Q: The target is 5-formyltetrahydrofolate cyclo-ligase from Granulicatella balaenopterae: MMVTKQDIRKSYLEKVKQTSQQERRQQEKEICQQLCQLQVWKEAKTIALTLPMAHELSLDEVFEAAQMAGKCVVVPITRPNHKMVFVYYDAEGPFEMTDFGVREPVFEGSQVCPKTQIDLVVVPGVSYSRSGERVGFGGGYYDRFLADFTQTKLSLAYDFQLYEETIWPREKTDITLDMIITRKGVDVS

The starting nanobody is: EVQLVESGGGQVETGGSLRLSCQASGSVSEILNTAWFRQRPGKEREFVATIAAVGGPTTYGSSVKGRFTISRDNAKSTVYLQMNSLKPEDTAVYYCYALLFDSGSWGQGTQVTVSS

A model of the two together, with the target as the first chain:
């Protein structure tokens, strides 16, 4: 019997709850160090990041590294019909809370970054396989956005998020990642 | 599936306090966030407060920040909204919402009426 994506999401949340804040922060620092050594990071001028929820891998180290390296950061705003745009990030805001309690930049007054100007996308997810398959949060926003994206798409993952093989059903519209980075190293697909 | 039942609404004078409860049942281990929304007469639903299941930060709408406090009792699968310094503008139906990975569940709502 094949494991469902819902089973994977349940397992992920339980493992996050079992992982101390100290361990999460340590892995995040080590993951960021791995990311910053990559040529795709060094060459990227515009980086797409998320504003992670509490259960997600924190990108605080990555935001800091991007700022120190003088990179332009863009972050997503959800739009009607499961669409997503990226806007230039300003740490000073303004931000608003969506109907689901997720923090986003205020869309009015934000400058949309065209997809063609994004060099690197850090793609959020629940679990990954070494072959570059991803279980997302279920809305399909990144799969739709990345369908025609030709630059680097990678994910940062805690050790427990990486599976040796894809054990969940793959859907035809699921994107494949270029790289997955854990504290242990980089997997290229 | 997650079901949510709100309670604790009622009528209170300006300056008073109420505590709302939202008890979850079903697949409660799948909840990412629990939030309170409200719908004032003739208005769209608006965000009030949210609390993450994994112990992350709480967040509040600007109109309630400093007056309302969201909290959780995991043993009872219950999220609370402590509402202090109530104003007539706080009169609304208050809804509990549970965010899951690819869906969400709404409660039926509980009426709060703040008299002047």
């Amino acid at each position: 019997m094949m494991v469902t994506k819902q089973d994977i999401r349940k397992s992920y949340l339980e493992k996050v709850k079992q992982t101390s804040q100290q361990e999460r922060r340590q892995q995040e620092k080590e993951i960021c160090q791995q990311l910053c050594q990559l040529q795709v990071w060094k060459e990227a001028k515009t980086i797409a990041l998320t504003l992670p929820m509490a259960h997600e891998l924190s990108l605080d180290e990555v935001f800091e590294a991007a700022q120190m390296a003088g990179k332009c950061v863009v972050v997503p705003i959800t739009r009607p019909n499961h669409k997503m745009v990226f806007v230039y990030y300003d740490a000073e805001g303004p931000f608003e809370m969506t109907d689901f309690g997720v923090r986003e930049p205020v869309f009015e007054g934000s400058q949309v970054c065209p997809k063609t100007q994004i060099d690197l996308v850090v793609v959020p997810g629940v679990s990954y396989s070494r072959s570059g398959e991803r279980v997302g949060f279920g809305g399909g926003y990144y799969d739709r956005f990345l369908a025609d994206f030709t630059q680097t798409k990678l994910s940062l993952a805690y050790d427990f998020q990486l599976y040796e093989e894809t054990i969940w059903p793959r859907e035809k519209t699921d994107i494949t990642l270029d790289m997955i980075i854990t504290r242990k190293g980089v997997d290229v697909s | 599936e997650v079901q949510l039942v709100e309670s604790g609404g009622g009528q209170v004078e300006t300056g008073g306090s109420l505590r709302l409860s939202c008890q979850a049942s079903g697949s409660v281990s799948e909840i990412l966030n629990t939030a309170w929304f409200r719908q004032r007469p003739g208005k769209e639903r608006e965000f009030v407060a949210t609390i993450a299941a994994v112990g992350g930060p709480t967040t509040y709408g600007s109109s309630v920040k400093g007056r309302f406090t969201i909290s959780r009792d995991n043993a009872k699968s219950t999220v609370y909204l402590q509402m202090n310094s109530l104003k007539p503008e706080d009169t609304a139906v208050y809804y509990c919402y549970a965010l899951l990975f690819d869906s969400g569940s709404w409660g039926q709502g509980t009426q709060v009426t703040v008299s002047s």

How does it sit?

A: Every structure and outcome here is computed, and none is measured in an assay. Numbering runs sequentially along each chain, not by an antibody scheme.

In CDR1, Glu30 hydrogen-bonds to target Gln6, and Leu32 rests on target Leu13 and His55. CDR2's Val54 meets target Val16, Lys17, Ala54 and His55. In CDR3, Phe101 nestles among target Arg9, Tyr12, Val126 and Phe137, while Asp102 touches target Gly138 and makes a backbone hydrogen bond with Phe137. The nanobody's Tyr97, Leu99, Phe37 and Phe47 cover the target's Met97–Phe100 stretch. This design begins as the incumbent, the best so far, on which each swap is made.

Q: One design combines Ile31→Ala and Tyr97→Leu. Ile31 grazes target Leu13, and Tyr97 lies against target Phe100. Is the predicted effect on affinity enhancing, neutral or detrimental?

A: Strongly detrimental. No reliable pose emerges, and with two side chains changed together, neither can be singled out.

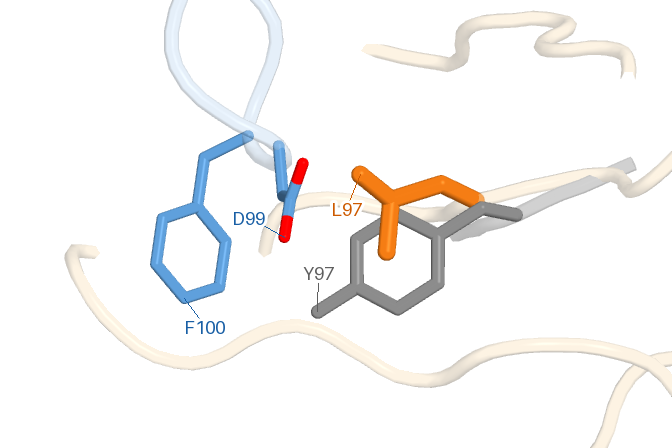
Tyr97→Leu beside target Asp99 and Phe100, with the old side chain gray, the new one orange and target residues blue. In every panel, a dashed line is a polar contact in that particular model; the text goes by what most predictions agree on, which may be fewer bonds.

Q: Ile31→Pro alone replaces that light touch on target Leu13. Is modelled binding tighter, looser or the same?

A: Much looser, with no dependable placement. Proline restricts the backbone and removes an amide hydrogen, which may distort CDR1, though losing isoleucine could itself be the problem.

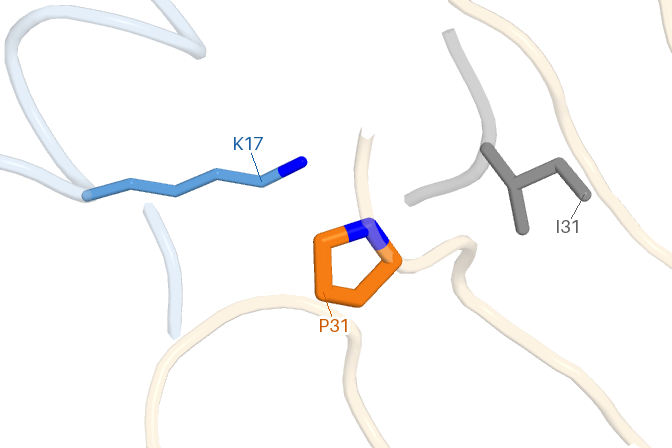
Ile31→Pro, overlaid on the incumbent's pose, near target Lys17.

Q: Ile31→Asn puts a polar amide at the same spot. Does it help or hurt predicted binding?

A: It hurts badly, and the pose is again uncertain. Asparagine lacks proline's constraint, so the loss of hydrophobic bulk is a likelier common cause.

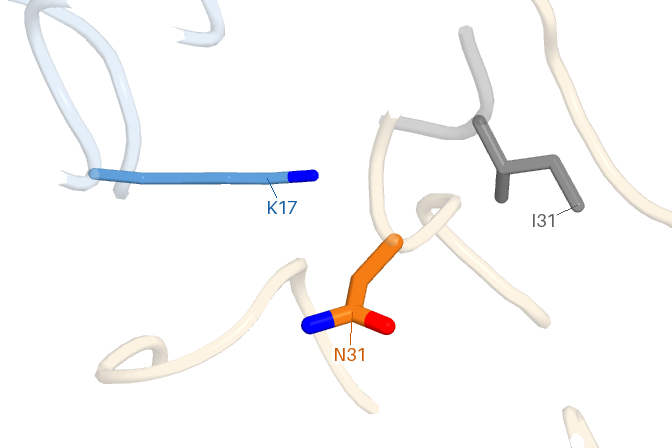
Ile31→Asn, overlaid on the incumbent's pose, near target Lys17.

Q: Thr59→Leu comes with Phe101→Asp. Thr59, in CDR2, has no lasting target contact, while Phe101 sits among target Arg9, Tyr12, Val126 and Phe137. How would you classify the expected effect?

A: Highly detrimental, leaving no credible pose. A carboxylate in a largely hydrophobic pocket is the natural suspect, even with target Arg9 nearby, but the swaps are not separated.

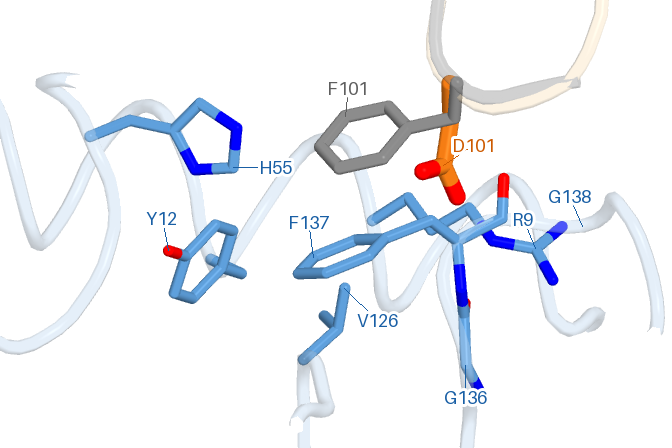
Phe101→Asp, overlaid on the incumbent's pose, among target Arg9, Tyr12, His55, Val126 and Gly136–Gly138.

Q: Ile31→Gln offers a longer amide where isoleucine brushes target Leu13. What is the verdict on computed binding?

A: Far looser, with no settled pose. Isoleucine's faint target contact doesn't explain such sensitivity. It may instead support CDR1's shape, keeping the neighboring Leu32 in place.

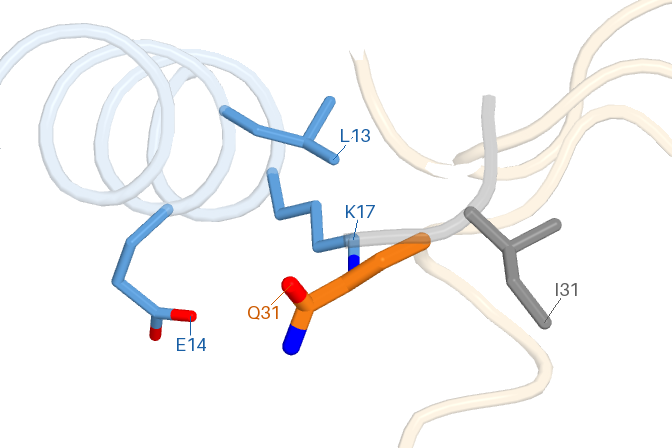
Ile31→Gln, overlaid on the incumbent's pose, near target Leu13, Glu14 and Lys17.

Q: Thr59→Pro changes a residue with no consistent hold on the target. Is it predicted to help or hurt?

A: It helps, and this design becomes the incumbent. Pro59 makes no steady contact either. Elsewhere, Val54 loses target Lys17, and Asp102 loses its backbone bond to target Phe137. The contacts don't account for the gain, though proline might stiffen the end of CDR2.

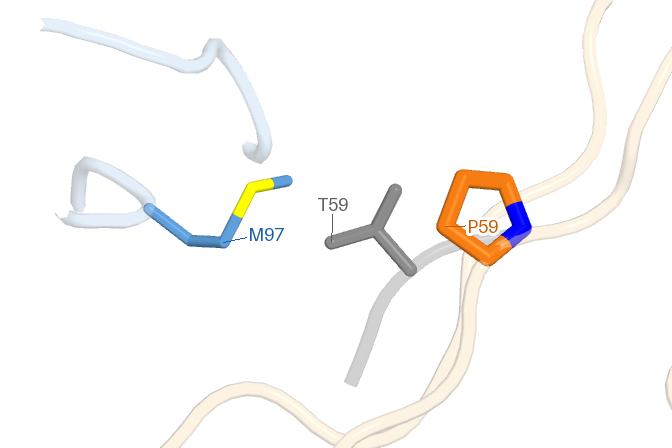
Thr59→Pro near target Met97.

Q: Phe101→Val shrinks the side chain that meets target Arg9, Tyr12, Val126 and Phe137. Is that enhancing, neutral or detrimental to predicted affinity?

A: Severely detrimental, with no trustworthy pose. Valine is still hydrophobic, so the pocket probably also needs the ring's reach and flat surface.

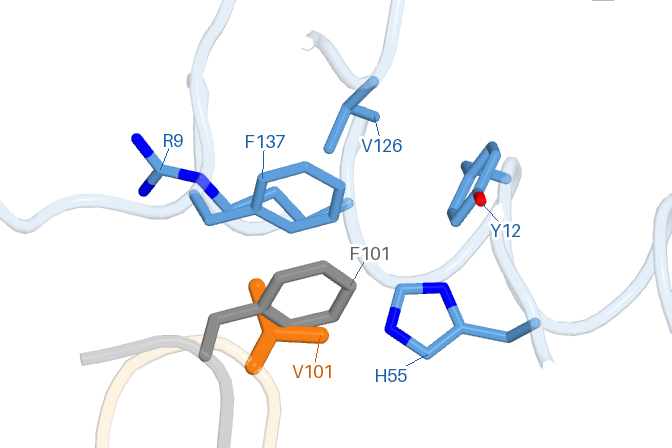
Phe101→Val among target Arg9, Tyr12, His55, Val126 and Phe137.

Q: Tyr97→Ser removes a ring that, in the incumbent, only skims target Asp99 and Phe100. Is binding expected to be tighter, looser or the same?

A: Tighter, so Ser97 joins Pro59 in the incumbent. Serine hydrogen-bonds to the backbone of target Asp99 and sits against Phe100. The nanobody's Asn33 also gains a hydrogen bond to target Phe100's backbone, and its Trp106 reaches target Asp99. A small polar residue seems to let this target loop settle closer, which the bulkier tyrosine or leucine may not allow.

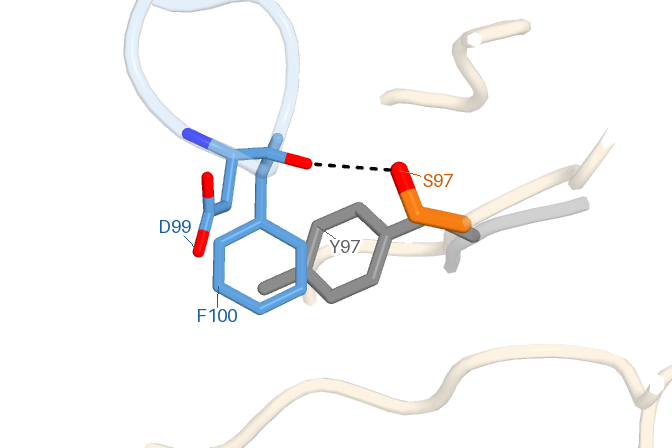
Tyr97→Ser beside target Asp99 and Phe100.

Q: Leu32→Phe enlarges the residue resting on target Leu13 and His55. Does that help or hurt in the model?

A: It hurts. The ring keeps both partners and adds target Met53, while Val54 regains target Lys17. More contact need not mean a better fit, and the ring may be too bulky here.

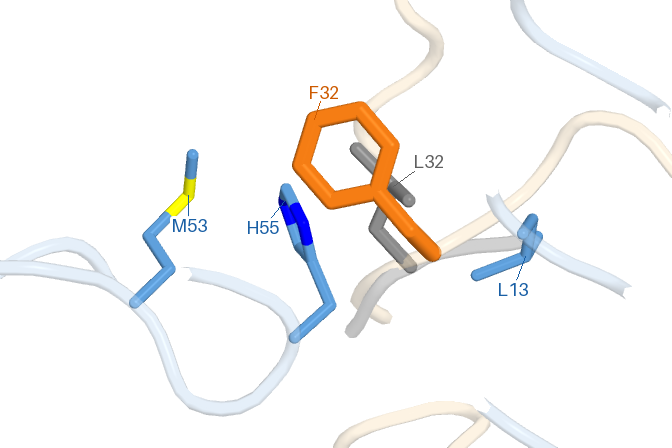
Leu32→Phe beside target Leu13, Met53 and His55.

Q: Leu32→Asn sets a similarly sized polar group against target Leu13 and His55. How does its predicted effect classify?

A: Strongly detrimental, and no convincing pose remains. Burying an amide costs it its bonds to water, so this site likely needs a nonpolar side chain.

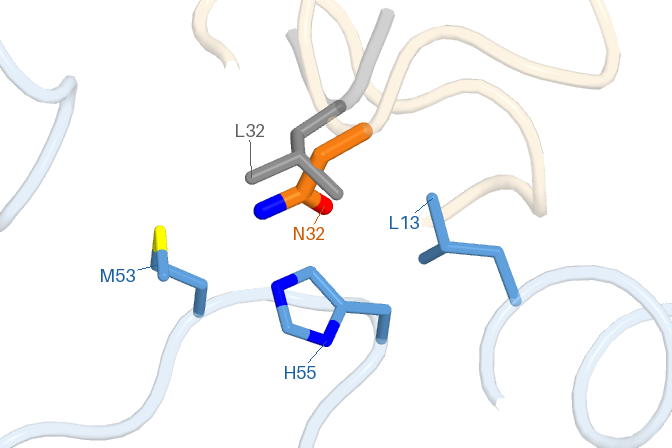
Leu32→Asn beside target Leu13, Met53 and His55.

Q: Phe101→Trp brings a larger ring to target Arg9, Tyr12, Val126 and Phe137. Is computed binding tighter, looser or unchanged?

A: Looser. Tryptophan retains those partners and adds target His55, and Val54 again reaches target Lys17. Unlike valine, it preserves a pose, suggesting an aromatic pocket best sized for phenylalanine.

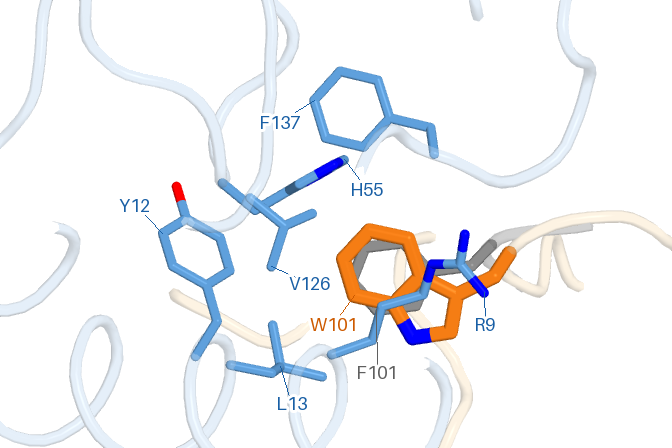
Phe101→Trp among target Arg9, Tyr12, Leu13, His55, Val126 and Phe137.

Q: Asp102→Thr removes a charge from the residue touching target Gly138. Should it help or hurt predicted binding?

A: Neither, so the incumbent keeps Asp102. Threonine makes the same contact, which suggests the charge matters little here.

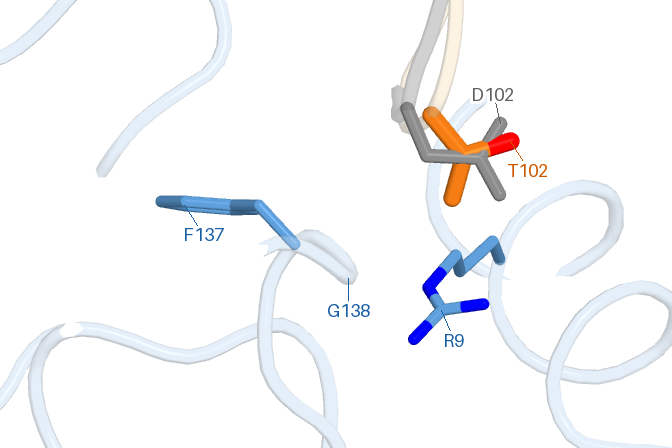
Asp102→Thr near target Arg9, Phe137 and Gly138.

Q: Glu30→Leu is paired with Pro59→Thr, which restores the original residue. Glu30 hydrogen-bonds to target Gln6, and Pro59 has no stable contact. Is the expected effect on affinity enhancing, neutral or detrimental?

A: Enhancing, and both swaps pass into the incumbent alongside Ser97. Leu30 gives up the hydrogen bond and leans on target Lys10, plausibly along its hydrocarbon stem. Thr59 still has no regular partner. Val54 trades target Ala54 for Lys17, the nanobody's Pro57 picks up target Ala54, and Phe101 adds target Leu13. Leucine's packing is an appealing explanation, but neither swap is isolated.

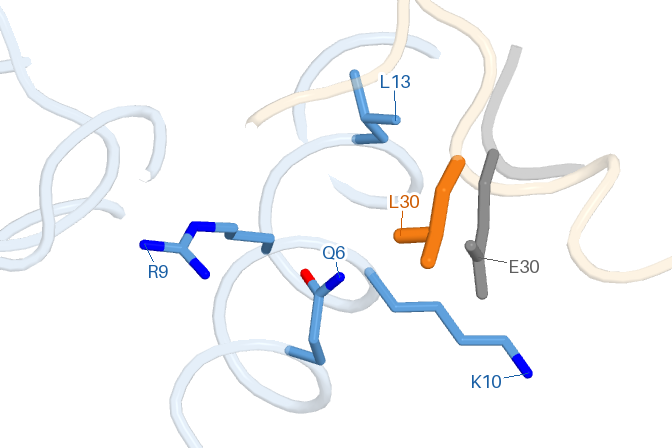
Glu30→Leu near target Gln6, Arg9, Lys10 and Leu13.

Q: Gly104→Thr adds a side chain where CDR3 only just meets target Phe100. What is the verdict on modelled binding?

A: Looser. Threonine merely brushes target Asp99 and Phe100, while Asn33 and Ser97 lose their hydrogen bonds to that loop's backbone and Ser97 slips off target Phe100. Glycine probably leaves room for the loop's close approach.

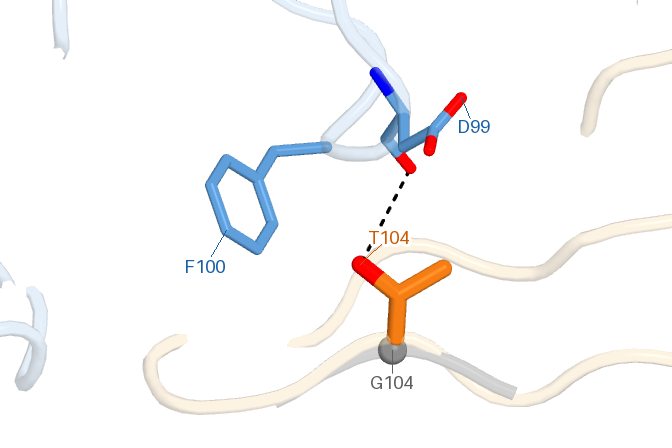
Gly104→Thr beside target Asp99 and Phe100.

Q: Ser29→Asp adds a charge to a CDR1 residue in faint contact with target Lys10 and Leu13. Does it help or hurt the prediction?

A: Neither, and Ser29 stays. Aspartate lies against target Lys10 and forms a salt bridge with it, but such a pair may only repay the cost of displacing water.

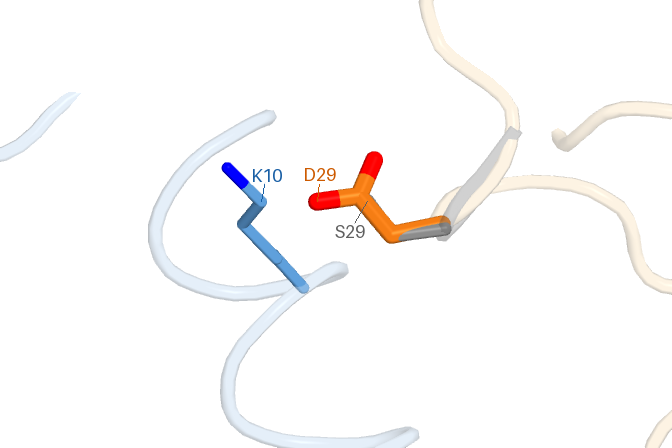
Ser29→Asp beside target Lys10.

Q: Which design is best overall?

A: The one carrying Glu30→Leu and Tyr97→Ser, with position 59 back at threonine: EVQLVESGGGQVETGGSLRLSCQASGSVSLILNTAWFRQRPGKEREFVATIAAVGGPTTYGSSVKGRFTISRDNAKSTVYLQMNSLKPEDTAVYYCSALLFDSGSWGQGTQVTVSS

It is predicted to bind far better than the start, although confidence in its interface is only moderate.

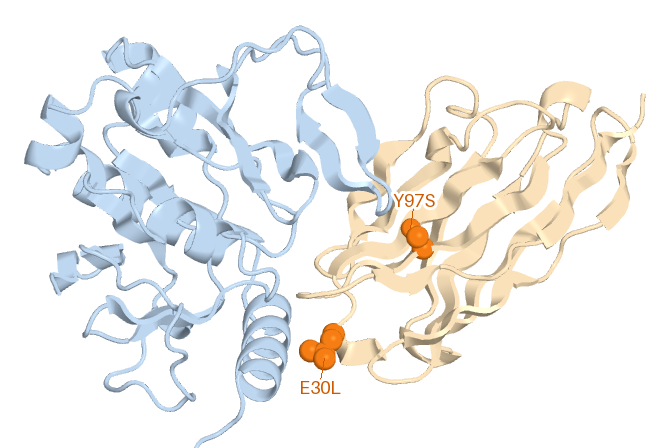
The whole final complex, with the target pale blue, the nanobody pale orange and side chains that differ from the start as orange spheres.

Q: What does this target want from a binder?

A: The predictions favor well-fitted hydrophobic side chains along the target's Arg9–Lys17 helix. Nanobody position 101 does best as phenylalanine, among target Arg9, Tyr12, Leu13, Val126 and Phe137, and position 32 as leucine, against target Leu13 and His55. Ile31 is worth keeping despite its slight contact. Leu30 on target Lys10 looks suitable, though its own contribution is unresolved.

At the target's Asp99–Phe100 loop, they favor room and backbone hydrogen bonds, supplied by the nanobody's small Ser97 and Gly104 together with Asn33. Its Phe37, Phe47, Val54, Pro57, Leu99 and Trp106 provide further packing across the interface but are never varied.

The models argue against polar residues or proline at 31, a polar or bulkier residue at 32, a smaller or larger one at 101, and threonine's added bulk at 104. Adding a charge at 29 or removing one at 102 makes little predicted difference.